Client: The target is cytochrome c from a Betaproteobacteria bacterium, and the binder is an 89-residue minibinder.

Target sequence: MKPLRAPSLLLVGALLLLLPRTAAAQNGPDGKALYDRLCKSCHGPAGAQPTPAMVKLMKVQAVTDSAFITKFSEDSLVTILEKGTGSKYMKPYAEKMTREEMVALVKYLKTFERKSGP

Starting binder: MKAISEKEIEKQLKKFVKLMAKNGMEKTIKDKKFEKDLEEFVERAKIKFGSADKARDFIQKLIEELAKLDPKKAEIYDLLGGLVNSALN

Folding the sequences together gives this model.
């Protein structure tokens, strides 16, 4: 017979599970939050198309459509954000976002590569 | 340049919407006086709130609420939201 209650002691862990709360220390920029704040009003809610007025009058692209986003690498999307498109409606973001923020936003956009558009 | 109050922000947004409803969206956004008025509006909002991000947050929420109250002009409010966001960039 062998009693084994050796729990894990884990207690260990226990608590250390300390962890957790410092989750804030892991926060890099939130690409979805950046999209919702900076992009959604023109490009549409994620997964949706821009409105007809945005397409016709401001020439907005559907950047969360898989057919669109598949055409661009992460690096090219970062460059587009840094430099803008030449349109007065899509001006450079190099002075408005850090590079880490631009990378986080672009990684969020690339998650739509596997999804259908609306 | 003076800051703009929250009540003046709402009034100016409604004024832009009326102008677009009266003259058409395309004609309005190509008009140089409108462009200048929009730029001045967003600069005064940035002064009021202390940053473009705070001004964007307030104004976009307000535009969403105004659009709900006037569904016949929802597309105009949507275009205005995009124009304000672009001008704040």

How does the binder sit?

Consultant: All structures and binding effects here are predictions; no binder has been made or tested. Helix 5 supplies most of the interface. Its Leu79 and Leu83 lie against a patch formed by target Met54, Met58 and Tyr89, while its Glu75, Asp78, Asn85 and Ser86 make hydrogen bonds. Helix 2 rests on target Leu57, helix 3 reaches target Lys88, and helix 4 meets target Arg37 and Leu38. The binder's last residue, Asn89, contacts target Tyr93 and Lys96.

Client: Taking the start as the running best, what happens with Glu26 to Trp, Ser86 to Gly and Leu88 to Met in the binder?

Consultant: This mutant is predicted to bind far worse, with no reliable placement on the target. Originally, Glu26 rests on target Leu57, Leu88 grazes target Lys96, and Ser86 hydrogen-bonds to the backbone of target Lys88 and Tyr89. Glycine lacks that hydroxyl and tends to loosen helices, but any of the substitutions could contribute.

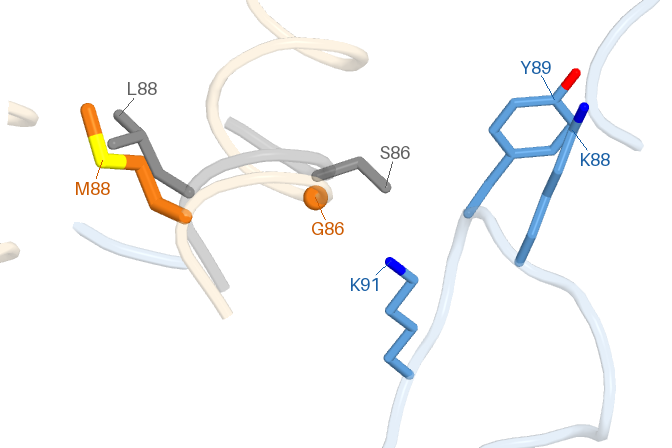
Ser86 to Gly and Leu88 to Met near target Lys88, Tyr89 and Lys91, with old side chains gray, new ones orange and target residues blue. Throughout, dashed lines are the polar contacts of just the one model drawn; the text follows the consensus of the predictions, so the two can differ.

Client: What about Ile29 to Leu, Glu75 to Leu and Asn85 to Trp?

Consultant: Predicted affinity is far lower, and the complex has no dependable model. Ile29 normally contacts target Leu57, Glu75 bonds to the backbone of target Ala53, and Asn85 bonds to target Ser41 and the Leu38 backbone. Losing those polar links may matter, though the effects cannot be separated.

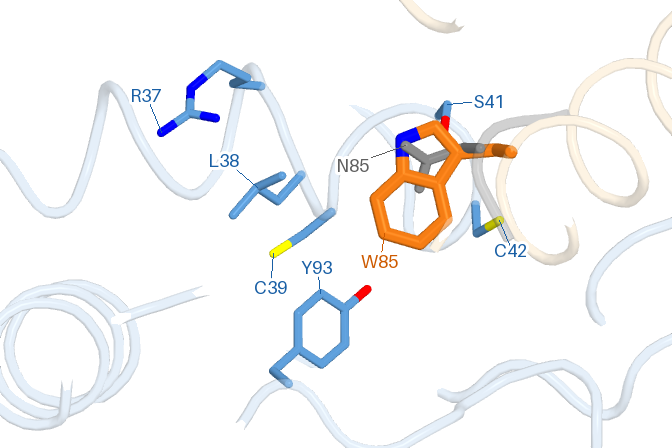
Asn85 to Trp, with target Leu38, Ser41 and their neighbors.

Client: And Gly82 to Asp alone?

Consultant: It is predicted to be severely damaging. Gly82, in helix 5, just brushes target Ser41, Cys42, Met54 and Met58. The mutant finds no convincing bound arrangement, plausibly because a charged side chain is forced into a tight, largely nonpolar space.

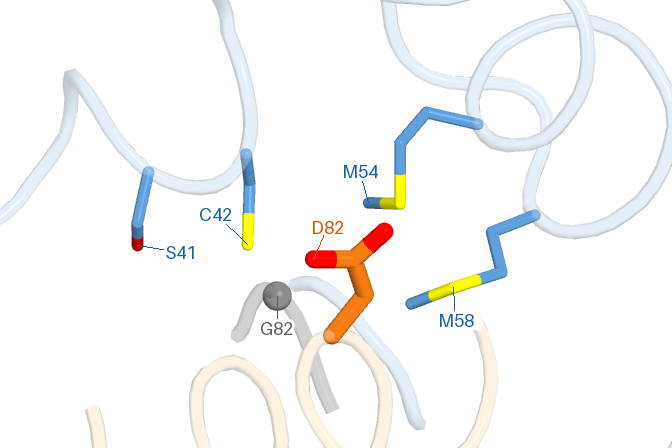
Gly82 to Asp among target Ser41, Cys42, Met54 and Met58.

Client: How do Glu35 to Lys, Leu38 to Phe and Asn89 to His fare together?

Consultant: They are predicted to be tolerated, leaving the running best in place. Binder position 35 gives up its salt bridge to target Lys88, and binder position 38 has no lasting contact either way. His89 keeps the contacts with target Tyr93 and Lys96, adding Lys91 and a hydrogen bond to the Pro92 backbone. Binder Leu83, however, leaves target Met58 and Tyr89, so gains and losses may cancel.

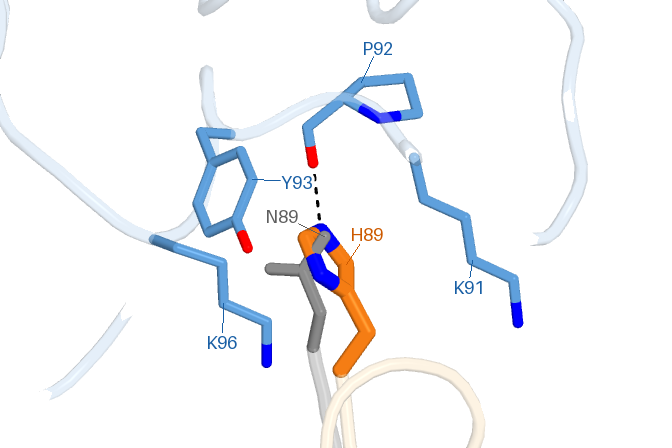
Asn89 to His beside target Lys91, Pro92, Tyr93 and Lys96.

Client: What does Glu26 to Trp do by itself?

Consultant: It underperforms in silico. Either side chain lies against target Leu57, so the large ring finds no new partner, while binder Asn89 loses its backbone hydrogen bond to target Lys96. Extra bulk in helix 2 may shift how the binder sits.

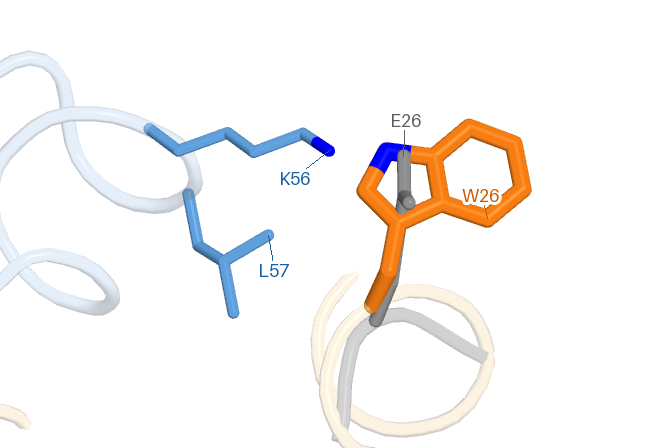
Glu26 to Trp near target Lys56 and Leu57.

Client: And Asn89 to Trp?

Consultant: The substitution is predicted to diminish binding. Trp89 spreads beyond target Tyr93 and Lys96 onto Lys91 and Pro92, but binder Ser86 loses its packing and hydrogen bond with target Tyr89. Accommodating so large a ring may disturb the end of helix 5.

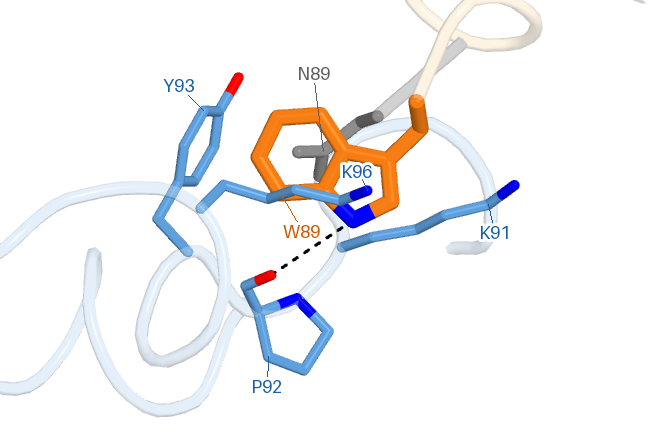
Asn89 to Trp with target Lys91, Pro92, Tyr93 and Lys96.

Client: What comes of Asp78 to Gln?

Consultant: This mutant is predicted to bind better and becomes the running best. Gln78, in helix 5, still packs against target Thr51 but lacks the aspartate's hydrogen bond to it, and binder Met25 now meets target Ala53. A neutral side chain may be easier to bury here than a carboxylate.

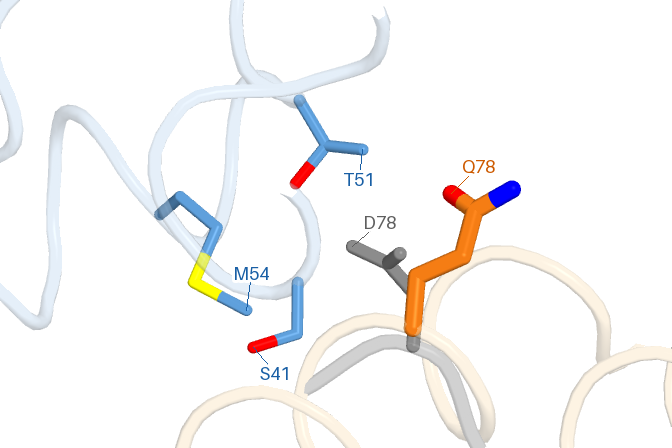
Asp78 to Gln near target Ser41, Thr51 and Met54.

Client: With Gln78 carried forward, what about Gly82 to Ala?

Consultant: Predicted affinity is lower. Where glycine only skims the surface, the methyl group presses on target Cys42, Met54 and Met58, and binder Met25 comes away from target Ala53. Even this small addition seems to hold the helix off the target.

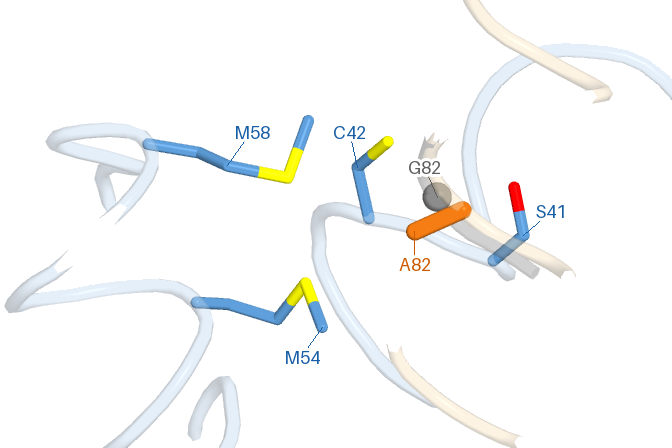
Gly82 to Ala facing target Ser41, Cys42, Met54 and Met58.

Client: How does Leu79 to Tyr compare?

Consultant: It underperforms badly in silico. Leucine sits against target Met54 and Met58. Tyrosine also reaches target Ala53 and Leu57, while binder Ile29 loses its hold on that Leu57. The ring probably crowds a patch that leucine already fills well.

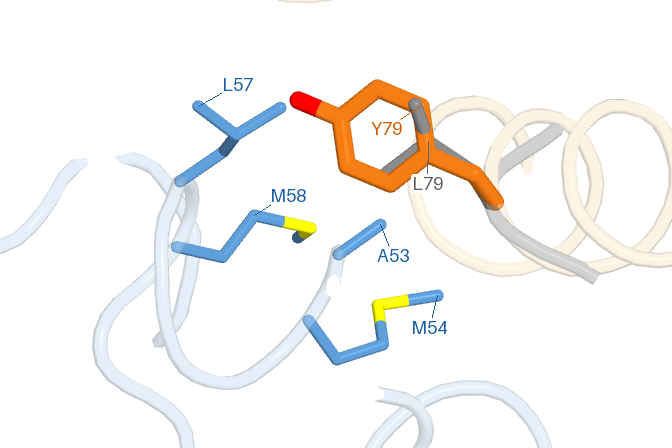
Leu79 to Tyr against target Ala53, Met54, Leu57 and Met58.

Client: And Gln60 to Ser, in helix 4?

Consultant: Predicted binding is essentially unchanged, so Gln60 stays. It makes only glancing contact with target Ser41, and the shorter serine makes none that persists. This peripheral position appears to contribute little.

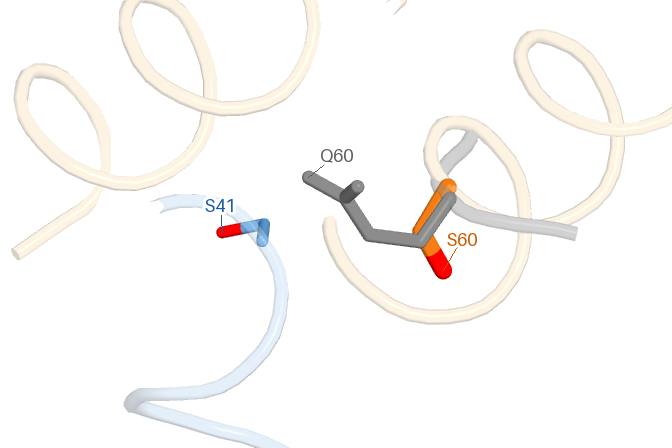
Gln60 to Ser near target Ser41.

Client: In the same helix, what about Asp53 to Asn?

Consultant: That is predicted to be advantageous, and it joins Gln78 in the running best. Asp53 forms a salt bridge with target Arg37, whereas Asn53 simply packs against it. Binder Asp57 takes over the bridge, and binder Arg56 no longer holds its positive charge close to target Arg37. The benefit may come from this better arrangement of charges.

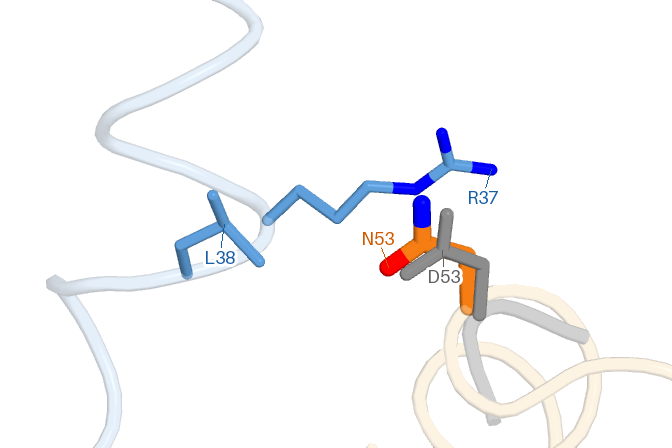
Asp53 to Asn beside target Arg37 and Leu38.

Client: What if that Asn53 goes to Phe?

Consultant: The mutant is predicted to bind much worse. Phenylalanine also lies against target Arg37, but the salt bridge from binder Asp57 disappears. A bulky nonpolar ring may keep the arginine from its charged partner.

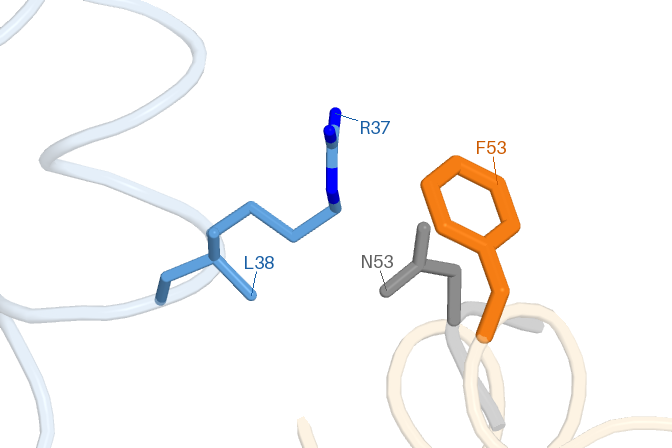
Asn53 to Phe beside target Arg37 and Leu38.

Client: And Gln78 to His?

Consultant: It is predicted to be tolerated, with no real gain, so Gln78 remains. Histidine gives up the packing on target Thr51 and only brushes target Ser41 and Met54. Since it is also mostly uncharged, this fits the idea that shedding the negative charge matters more here than a particular contact.

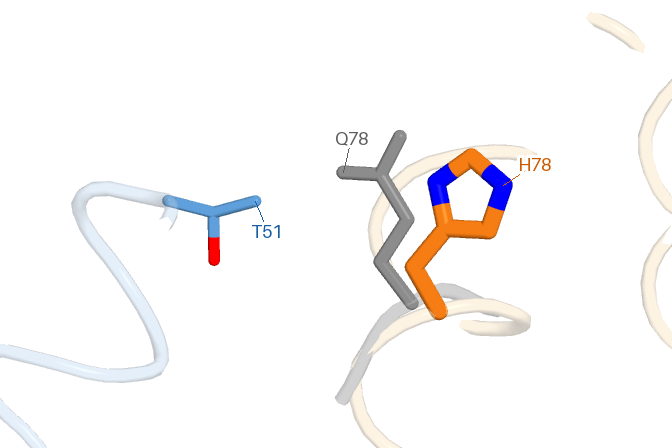
Gln78 to His near target Thr51.

Client: What happens with Glu35 to Asp, Asp57 to Gln and Gly82 to Phe?

Consultant: The combination is predicted to diminish binding sharply. The salt bridges from binder positions 35 and 57 to target Lys88 and Arg37 both vanish. Phe82 pushes in among target Cys42, Met54, Met58, Val60 and Tyr89, while binder Ile29 leaves target Leu57 and binder Glu75 loses its hydrogen bond. Crowding at 82 would agree with the other substitutions there, but it cannot be singled out.

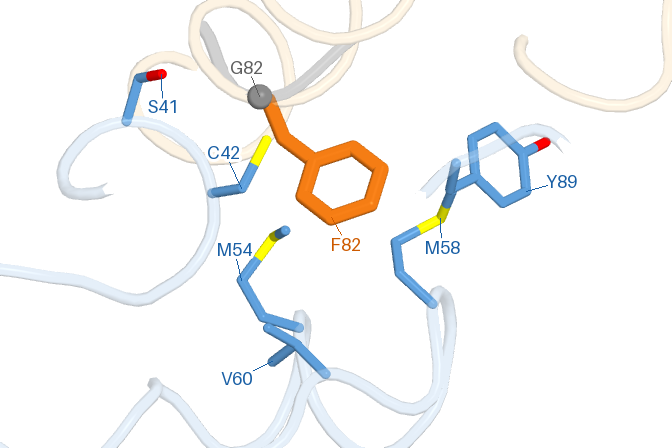
Gly82 to Phe among target Cys42, Met54, Met58, Val60 and Tyr89.

Client: How about Leu79 to His?

Consultant: Predicted affinity falls a long way. Histidine stays on target Met54 and gains a hydrogen bond to target Thr51, but abandons target Met58. Binder Asn53 and Asp57 also lose target Arg37. Together with the tyrosine result, this suggests the methionines prefer an aliphatic side chain to a ring with a polar group.

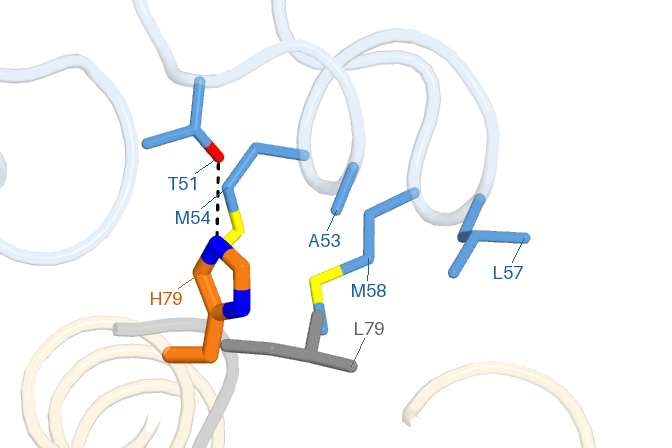
Leu79 to His with target Thr51, Met54, Met58 and their neighbors.

Client: And Glu35 to Trp, in helix 3?

Consultant: It performs about like the running best in silico and is not kept. The salt bridge with target Lys88 gives way to packing on that lysine and target Tyr89, while binder Ser86 loses its hydrogen bond to the latter. The bridge appears replaceable.

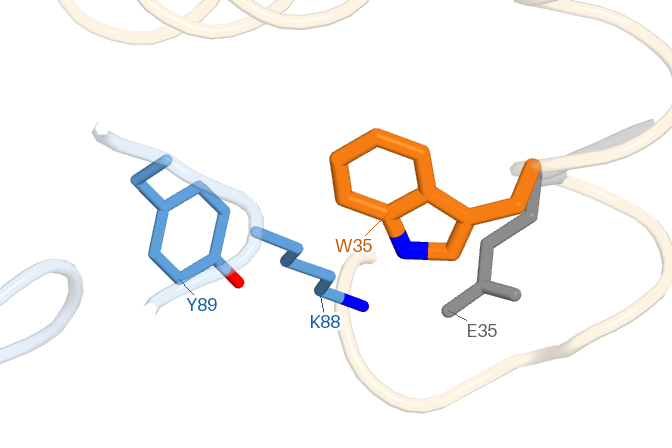
Glu35 to Trp near target Lys88 and Tyr89.

Client: What does Ser86 to Lys do?

Consultant: It is predicted to be highly damaging. Lysine packs against target Met58, Lys88 and Tyr89, but loses serine's hydrogen bonds to the target loop's backbone. Binder Glu35 also parts from target Lys88, and binder Leu83 from target Tyr89, despite new salt bridges elsewhere. A long, positive side chain probably fits poorly against this lysine-rich loop.

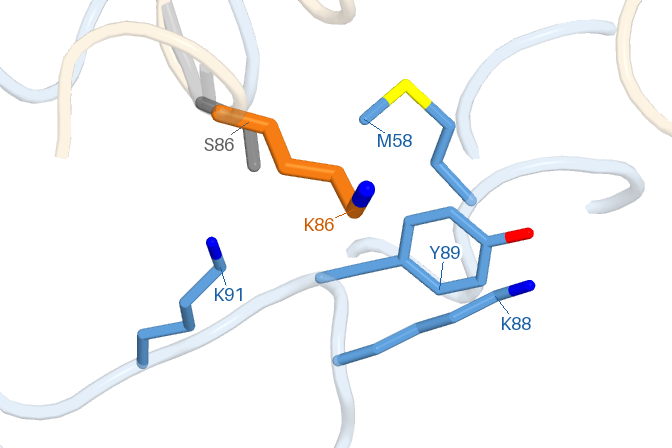
Ser86 to Lys with target Met58, Lys88, Tyr89 and Lys91.

Client: What about Glu26 to Lys, Glu64 to Asp and Asn89 to His?

Consultant: Together they are predicted to boost binding, and all three enter the running best. Binder position 26 still rests on target Leu57, and position 64 stays out of steady contact. Asn89 at this stage touches only target Tyr93; His89 also packs on target Lys91 and Lys96 and hydrogen-bonds with the backbone at Pro92 and Lys96. Binder Ser86 loses its bond to target Tyr89. Histidine makes the most visible difference, but it is never tried alone and its earlier combination brings no gain, so the credit is shared.

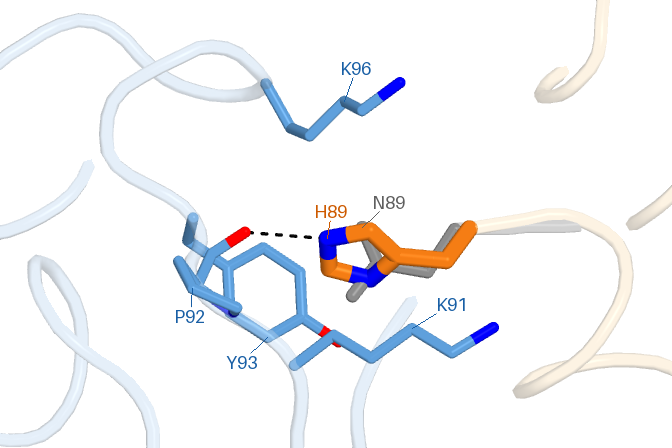
Asn89 to His against target Lys91, Pro92, Tyr93 and Lys96.

Client: And Lys26 to Glu, Asp57 to Asn and Glu75 to Arg?

Consultant: This mutant is predicted to bind worse. Binder position 26 keeps its contact with target Leu57, but Arg75 loses the packing and hydrogen bond with target Ala53. Asn57 only grazes target Arg37, and although binder Asn53 now hydrogen-bonds to that arginine, binder Arg56 brings a like charge close again. Either loss could matter, as could the charge reversal at 26.

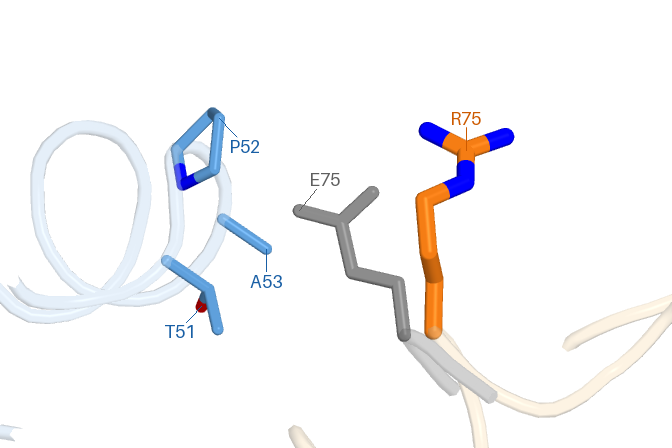
Glu75 to Arg near target Thr51, Pro52 and Ala53.

Client: Which design is best overall?

Consultant: The one carrying Glu26 to Lys, Asp53 to Asn, Glu64 to Asp, Asp78 to Gln and Asn89 to His. It is predicted to bind far better than the start, and its interface is modelled with confidence.

Final binder: MKAISEKEIEKQLKKFVKLMAKNGMKKTIKDKKFEKDLEEFVERAKIKFGSANKARDFIQKLIDELAKLDPKKAEIYQLLGGLVNSALH

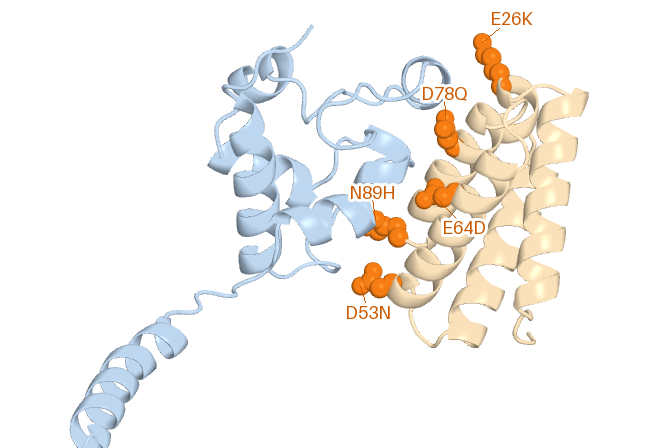
The whole final complex, with the target pale blue, the binder pale orange and side chains that differ from the start as orange spheres.

Client: So what does this target want from a binder?

Consultant: The predictions favor a close fit of helix 5 against target Met54 and Met58, with glycine at binder position 82, leucine at 79 and the unvaried Leu83 alongside. They favor small, polar Ser86 against the target's loop, and an uncharged side chain such as glutamine at 78. Around target Arg37, the preferred arrangement is binder Asn53 with Asp57 supplying the salt bridge.

Binder His89 and Lys26 are supported only as part of a group. Glu75 and Asn85 make hydrogen bonds that look worth keeping, though neither is changed alone, while positions 35 and 60 appear more permissive.

The predictions disfavor added side chains at binder position 82, tyrosine or histidine at 79, lysine at 86, phenylalanine at 53 and tryptophan at 26 or 89. On this surface, a larger residue often touches more of the target while costing its neighbors their contacts.